# Designing a nanobody against an Actinomycetospora polyketide cyclase family protein

The target is a polyketide cyclase/dehydrase/lipid transport protein from Actinomycetospora, or possibly one domain of it. Every structure and binding outcome here is computed, not measured.

Target sequence: MTADLAGPGQPHPAGWRAHTHVHRFTVAAPRERVWAWLCDPATFTDTQVGPFRVEFLGGGFETGVLTTHHGPLLHLPGVLGEIRDGEYRDLQYLYGAFAVSFRLLRPTRLQFRLNDAADAPAGTAVELQIDAHVRPVFLRPWELAQRLFWRRFETWARRSVEVSRQPT

Starting nanobody: EVQLAESGGGLVEPGGSLRLSCAASGRTSNILVLGWGRQAPGKQRELVATIHRKGYTLYVDSVKGRFTISRDNAKNTVYLQMNSLKPEDTAVYYCNAIFVRERGRLDWSWGQGTQVTVSS

This is the structural model for those sequences.
Amino acid sequence: MTADLAGPGQPHPAGWRAHTHVHRFTVAAPRERVWAWLCDPATFTDTQVGPFRVEFLGGGFETGVLTTHHGPLLHLPGVLGEIRDGEYRDLQYLYGAFAVSFRLLRPTRLQFRLNDAADAPAGTAVELQIDAHVRPVFLRPWELAQRLFWRRFETWARRSVEVSRQPT
Amino acid sequence: EVQLAESGGGLVEPGGSLRLSCAASGRTSNILVLGWGRQAPGKQRELVATIHRKGYTLYVDSVKGRFTISRDNAKNTVYLQMNSLKPEDTAVYYCNAIFVRERGRLDWSWGQGTQVTVSS
Repeated sequence: MTADLAGPGQPHPAGWRAHTHVHRFTVAAPRERVWAWLCDPATFTDTQVGPFRVEFLGGGFETGVLTTHHGPLLHLPGVLGEIRDGEYRDLQYLYGAFAVSFRLLRPTRLQFRLNDAADAPAGTAVELQIDAHVRPVFLRPWELAQRLFWRRFETWARRSVEVSRQPT
Repeated sequence: EVQLAESGGGLVEPGGSLRLSCAASGRTSNILVLGWGRQAPGKQRELVATIHRKGYTLYVDSVKGRFTISRDNAKNTVYLQMNSLKPEDTAVYYCNAIFVRERGRLDWSWGQGTQVTVSS
């Protein structure tokens, strides 16, 4: 009964590795606009990177809402955890969540943090962290996939929230 | 601050059935997810099945089609119906809960466990 479960309460399979990926970027928009975009369920229910689809069950963006993220070789059911308005949101994946295969990759948690950008007036610094249990052989492919995915995500975020720059 | 009490374990022959129950007490209005894990001798604990308070369920592959998880939100009780039991299902079965603490922080609680033995 002791704390033999690692991470956010999910069992850590013997011989697997706990992996953390952190991605940081800035958006040329006020923090409240980035936050409103990040917290709008409609943001994630419209497909932005095919063929993936996200659903929010229960309607709102609040603690306890069930989310699902589906795609080929991907199923990420989760529940929203702590939310600090304008600053932080936690998503903890349920047991059974996987990318590629449940026998290879089990994402466990996705966290977002927002701060005012230190070197850009009216800018937002975004930090995200995705955690997973990963078979060792998949550590490098998983890390590469995270780098590529989150770079596309940051492009999408900028297109969605930055004020349309006036044509000169 | 959520306490979990399992019951329903026992000895059963291969092919038999058991129904496990787990009653939650304490700050039960904040329970989002209830579930079952198990730990066989010499192995690490693994999750078996989970159910969200809105009815969404997940199962580990090895029990799909044989086990059914359900919950009674009014009684804050989760059940695991285990059919077609096999010797490899022998383990201590633990109830677990994911619940909300202050400011929306999520926390986990586990019960004390109930033994299931499948043996001729």

Residues are numbered sequentially along each chain, without an antibody numbering scheme. Initially, the binder's CDR1 and CDR2 rest against target G64, L66 and P77. CDR3 reaches target T63, the strand residues V79, G81, E82 and Q92, and the N-terminal loop, while the framework meets target L5 and Y95. Each design edits the best one so far, called the parent.

Design 1. G104Q adds a side chain in CDR3, where glycine makes a backbone hydrogen bond with target E82. The modelled interaction gets stronger, and this becomes the parent. Glutamine only grazes target T63, G81, E82 and I83, but binder V33 gains contact with target L66, and binder L58 with target L57. The benefit may come from restraining a flexible loop.

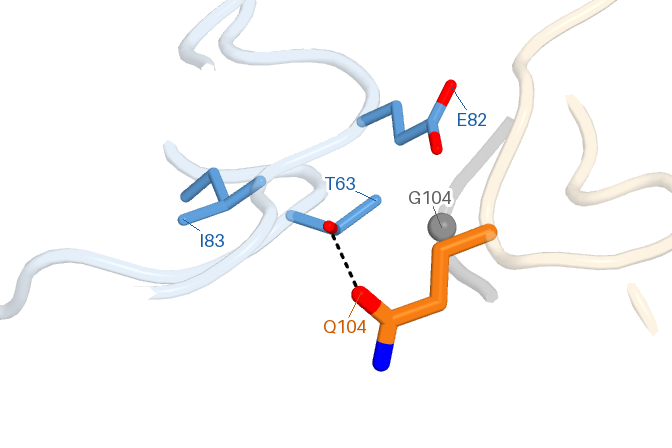
G104Q beside target T63, E82 and I83, with old side chains gray, new ones orange and target residues blue. Here and below, any dashes link polar atoms that lie close in one sampled model; the text follows the consensus of the predictions, so the two can differ.

Design 2. L32V shortens a CDR1 residue touching target T63, and T50V changes a CDR2 threonine that skims target L66 and L94. By the model, the result is more likely to bind, and both edits are kept. V32 meets target G64, and V50 settles against both leucines. Exchanging a hydroxyl for a methyl plausibly suits this hydrophobic patch, though either edit could be responsible.

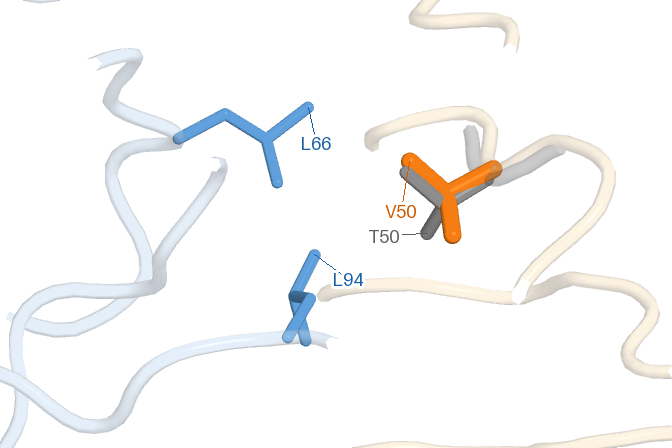
T50V with target L66 and L94.

Design 3. V33G removes a CDR1 side chain resting on target L66. W108F replaces a CDR3 tryptophan that touches target P8, G9 and L94 and hydrogen-bonds to Q92. The modelled interaction weakens, so the parent stays. G33 has no steady contact, and F108 keeps the nonpolar contacts and adds target V79 but cannot donate the hydrogen bond. Either loss could matter, as could binder V50 parting from target L94.

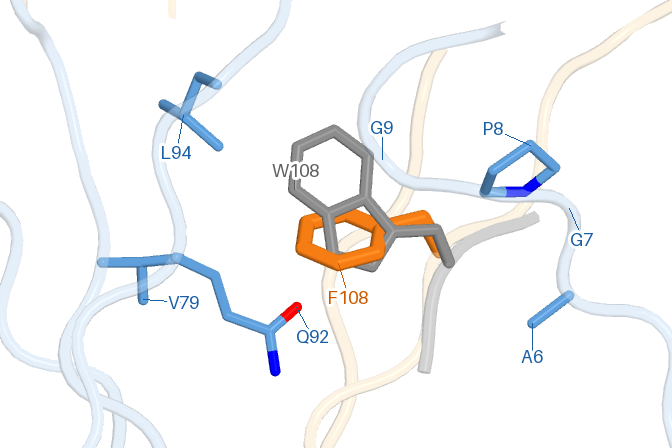
W108F among target P8, G9, V79, Q92 and L94.

Design 4. V100A and D107V alter CDR3, where V100 brushes target T63 and D107 has no steady partner. Predicted binding hardly moves, and neither edit is kept. A100 still brushes T63, and V107 finds no partner. Binder R103 gains a salt bridge with target E82 but also nears the positive target R84, effects that may cancel.

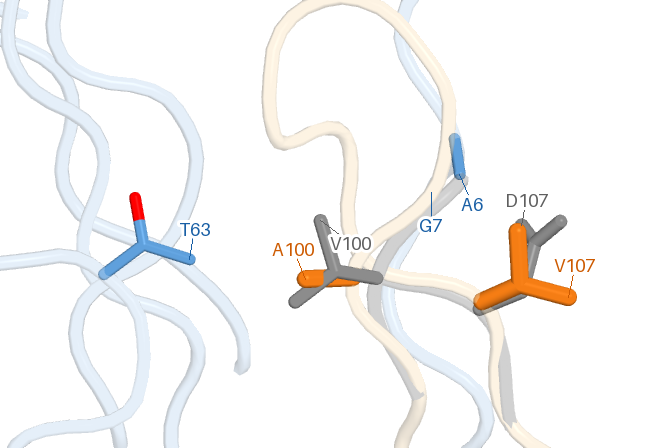
V100A and D107V near target A6, G7 and T63.

Design 5. K54E reverses a CDR2 charge paired with target E62, while L106T shortens a CDR3 leucine lying against target V79, G81 and Q92. The model finds this design far less likely to bind, and it is dropped. E54 loses the salt bridge. T106 hydrogen-bonds to Q92 and still touches G81, but leaves V79. Charge repulsion and lost hydrophobic contact are both plausible causes.

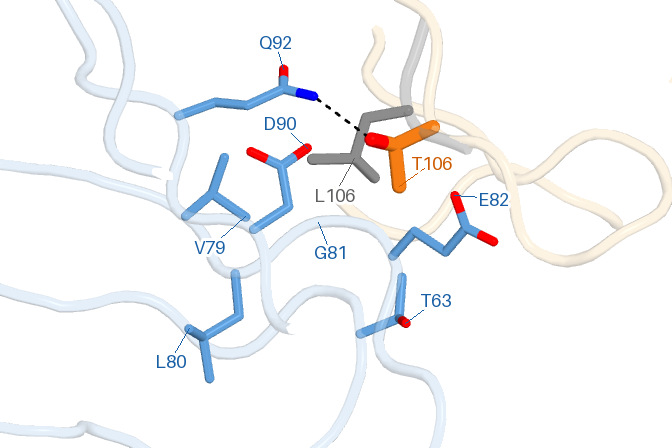
L106T with target V79, G81 and Q92.

Design 6. L106G alone removes the side chain that covers target V79, G81 and Q92. The modelled interaction becomes much weaker, and the parent stands. Glycine scarcely reaches Q92, the binder shifts, and hydrogen bonds from binder Q104 to target E82 and binder W108 to target Q92 disappear. The leucine appears to anchor CDR3, positioning its neighbours as well.

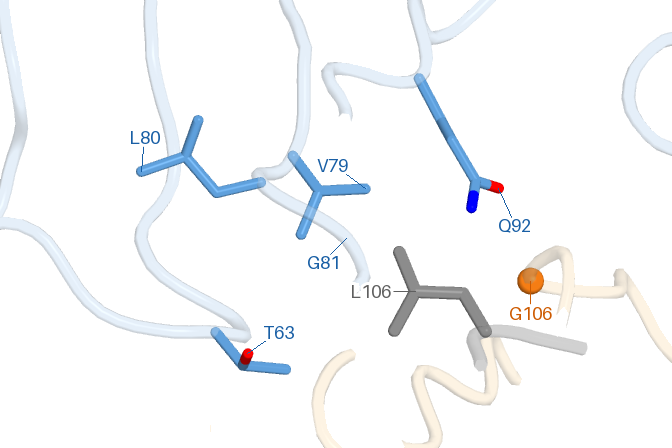
L106G opposite target V79, G81 and Q92.

Design 7. Y56W enlarges a CDR2 ring lying against target L57 and G58. The model sees essentially no change, so tyrosine stays. Tryptophan touches the same residues, suggesting that this site tolerates extra bulk without rewarding it.

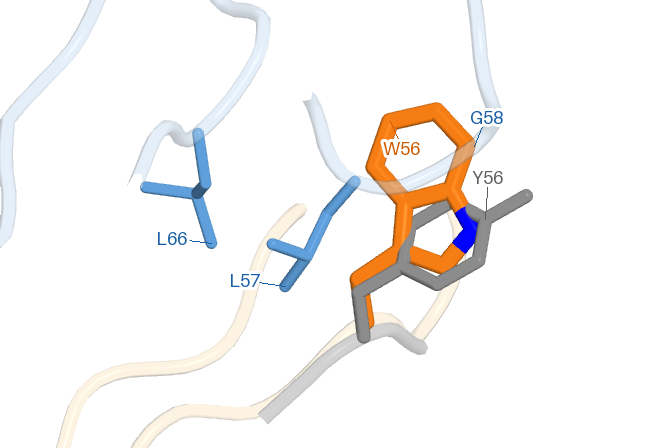
Y56W beside target L57, G58 and L66.

Design 8. L58Y, R101Y, L106F and S109P come together. Binder L58 touches target L57, L66 and T68, and binder L106 covers target V79, G81 and Q92; R101 and S109 lack steady contacts. Binding becomes far less likely by the model, and the edits are discarded. Y58 meets target T68 and P77 but leaves both leucines, Y101 grazes target E82, and P109 finds no partner. F106 loses V79, and the same hydrogen bonds vanish as in design 6. A poorly fitting ring at 106 could explain this, but so could proline distorting the loop.

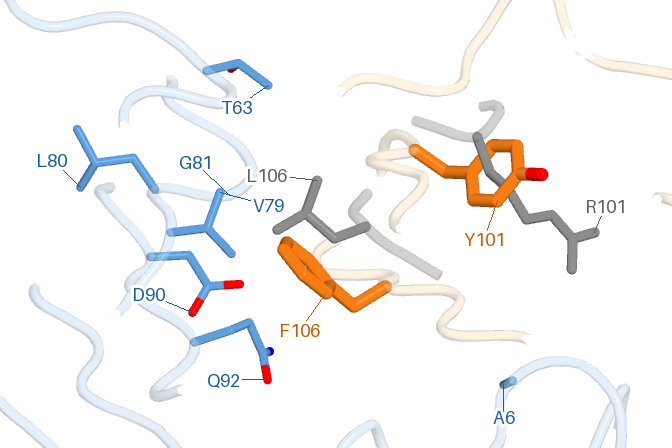
L106F and R101Y, with target A6, V79, G81 and Q92.

Design 9. R101Y and D107S replace charged CDR3 residues that have no steady target contact. The modelled interaction is about as strong as before, and the parent is retained. Y101 reaches target L5, and S107 hydrogen-bonds to the backbone of target D4. The contacts do not explain why these additions bring no gain.

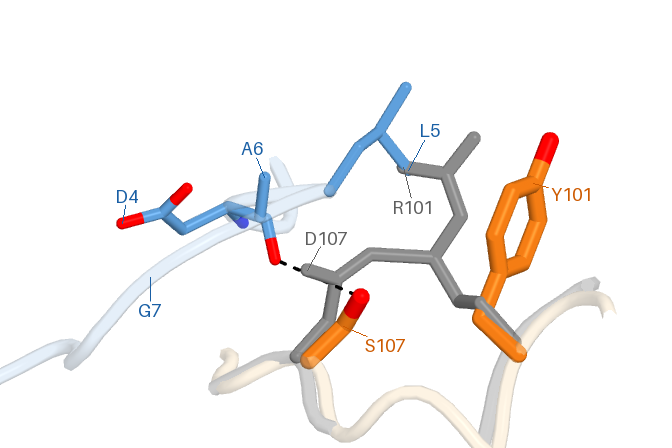
D107S and R101Y along target D4, L5, A6 and G7.

Design 10. Y56F and L58I alter CDR2, where Y56 touches target L57 and G58, and L58 touches target L57, L66 and T68. In CDR3, R103L replaces an arginine skimming target E82, and D107Y an aspartate without a partner. The modelled interaction strengthens, making this the new parent. F56 and L103 keep their predecessors' contacts, I58 trades target L57 for P77, and Y107 lies against target L5 and A6. Added nonpolar contact at 58 and 107 is a reasonable explanation, though no edit is isolated.

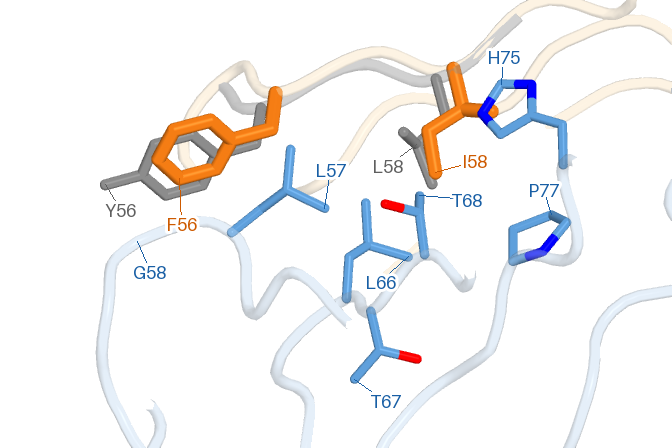
L58I and Y56F with target L57, G58, L66, T68 and P77.

Design 11. Y107F removes the hydroxyl from the ring against target L5 and A6. The predicted interaction holds level, and the parent remains. Phenylalanine keeps both contacts, so the hydroxyl seems dispensable.

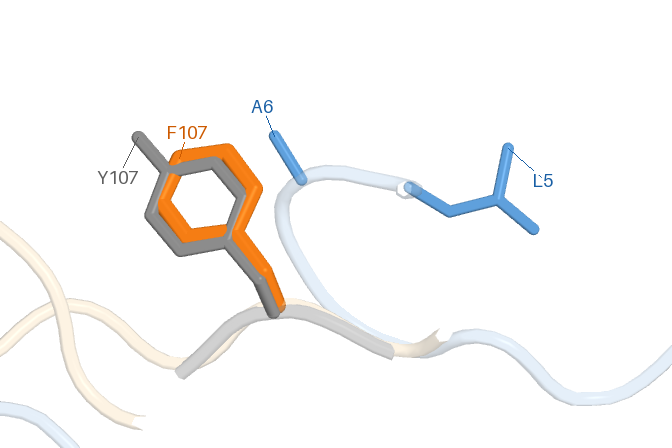
Y107F next to target L5 and A6.

Design 12. F56Y, N96L, Y107F and S109A are combined. Binder F56 touches target L57 and G58, N96 has no steady contact, Y107 meets target L5 and A6, and S109 skims target T2 and D4. By the model, binding is about equally likely, and nothing is carried forward. Both rings keep their partners, L96 finds none, and A109 just reaches T2. The interface is largely unchanged, which probably explains the tie.

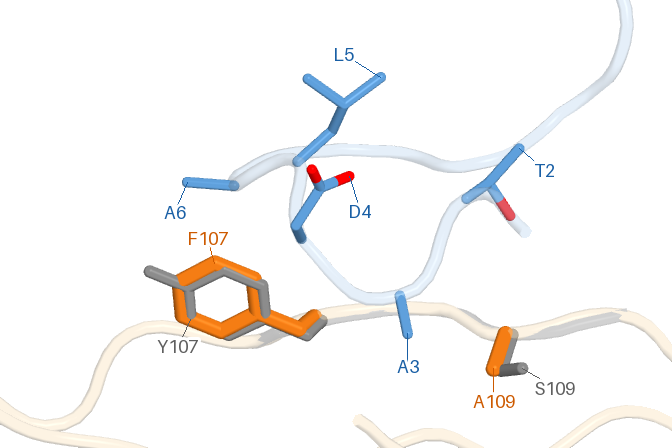
Y107F and S109A along target T2 through A6.

Design 13. V33Y and H52N change binder residues that both touch target L66; H52 also hydrogen-bonds to the backbone of target G64. The modelled interaction weakens sharply, leaving the parent in place. Y33 contacts target V79 instead, and N52 keeps L66 but loses the hydrogen bond. Binder R105 also loses its salt bridge with target E82. Either the larger ring or the missing hydrogen bond may unsettle the wider interface.

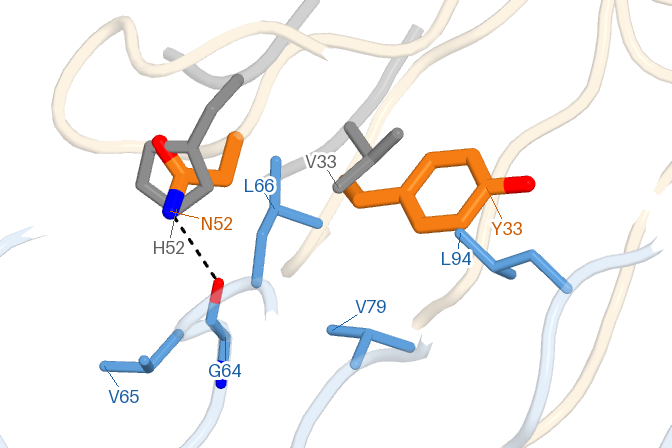
V33Y and H52N around target G64, L66 and V79.

Design 14. F99L replaces a CDR3 ring touching target D4. Predicted binding is much the same, so the edit is not adopted. Leucine makes no steady contact, but binder R101 forms a salt bridge with D4 and binder Y107 also reaches it, perhaps compensating.

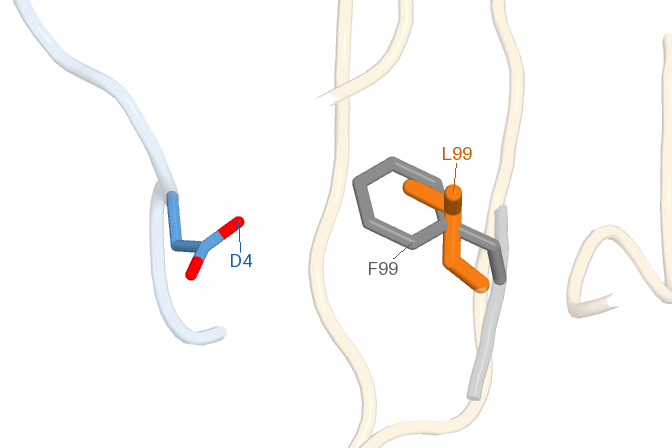
F99L near target D4.

Design 15. L103F, L106M, Y107W and S109P all fall in CDR3. L103 skims target E82, and S109 target T2 and D4. L106 covers target V79, G81 and Q92 and makes a backbone hydrogen bond with G7, while Y107 meets target L5 and A6. This design is much less likely to bind, by the model, and is set aside. F103 still skims E82, M106 keeps the side-chain contacts but loses the G7 bond, W107 has no steady partner, and P109 brushes L5. Binder Q104 and R105 lose their bonds to E82. The loop seems displaced, although no single edit can be blamed.

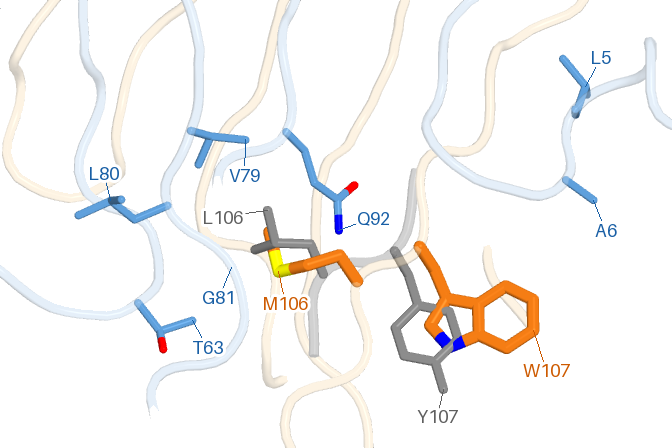
L106M and Y107W with target L5, A6, V79, G81 and Q92.

The best overall is design 10, carrying L32V, T50V, Y56F, L58I, R103L, G104Q and D107Y. Its interface is confidently predicted, and the model makes it far more likely to bind than the start.

Final nanobody: EVQLAESGGGLVEPGGSLRLSCAASGRTSNIVVLGWGRQAPGKQRELVAVIHRKGFTIYVDSVKGRFTISRDNAKNTVYLQMNSLKPEDTAVYYCNAIFVRELQRLYWSWGQGTQVTVSS

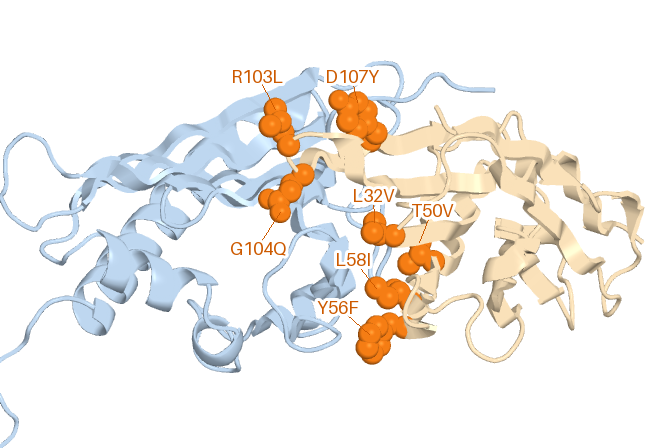
The final complex, target pale blue and binder pale orange, with side chains that differ from the start as orange spheres.

The predictions favor a binder whose CDR3 bridges the target's strands and N-terminal loop. Binder L106, against target V79, G81 and Q92, has the clearest support: every design replacing it fares far worse, although only glycine is tested alone. Around it, the favored arrangement has Q104 and R105 bonding to target E82, tyrosine or phenylalanine at 107 against target L5 and A6, and W108 offering both a broad ring and a hydrogen bond to target Q92.

On the patch around target L66, P77 and L94, the predictions favor compact hydrophobic side chains at binder 33, 50 and 58, with H52 bonding to target G64. Binder 56 accepts any of the aromatic rings tried, and positions 99 to 101 seem forgiving.

Above all, the model argues against removing the side chain at 106. On evidence from combined edits only, it also disfavors a negative charge at 54 near target E62, glycine or tyrosine at 33, replacing H52 or W108, and proline at 109.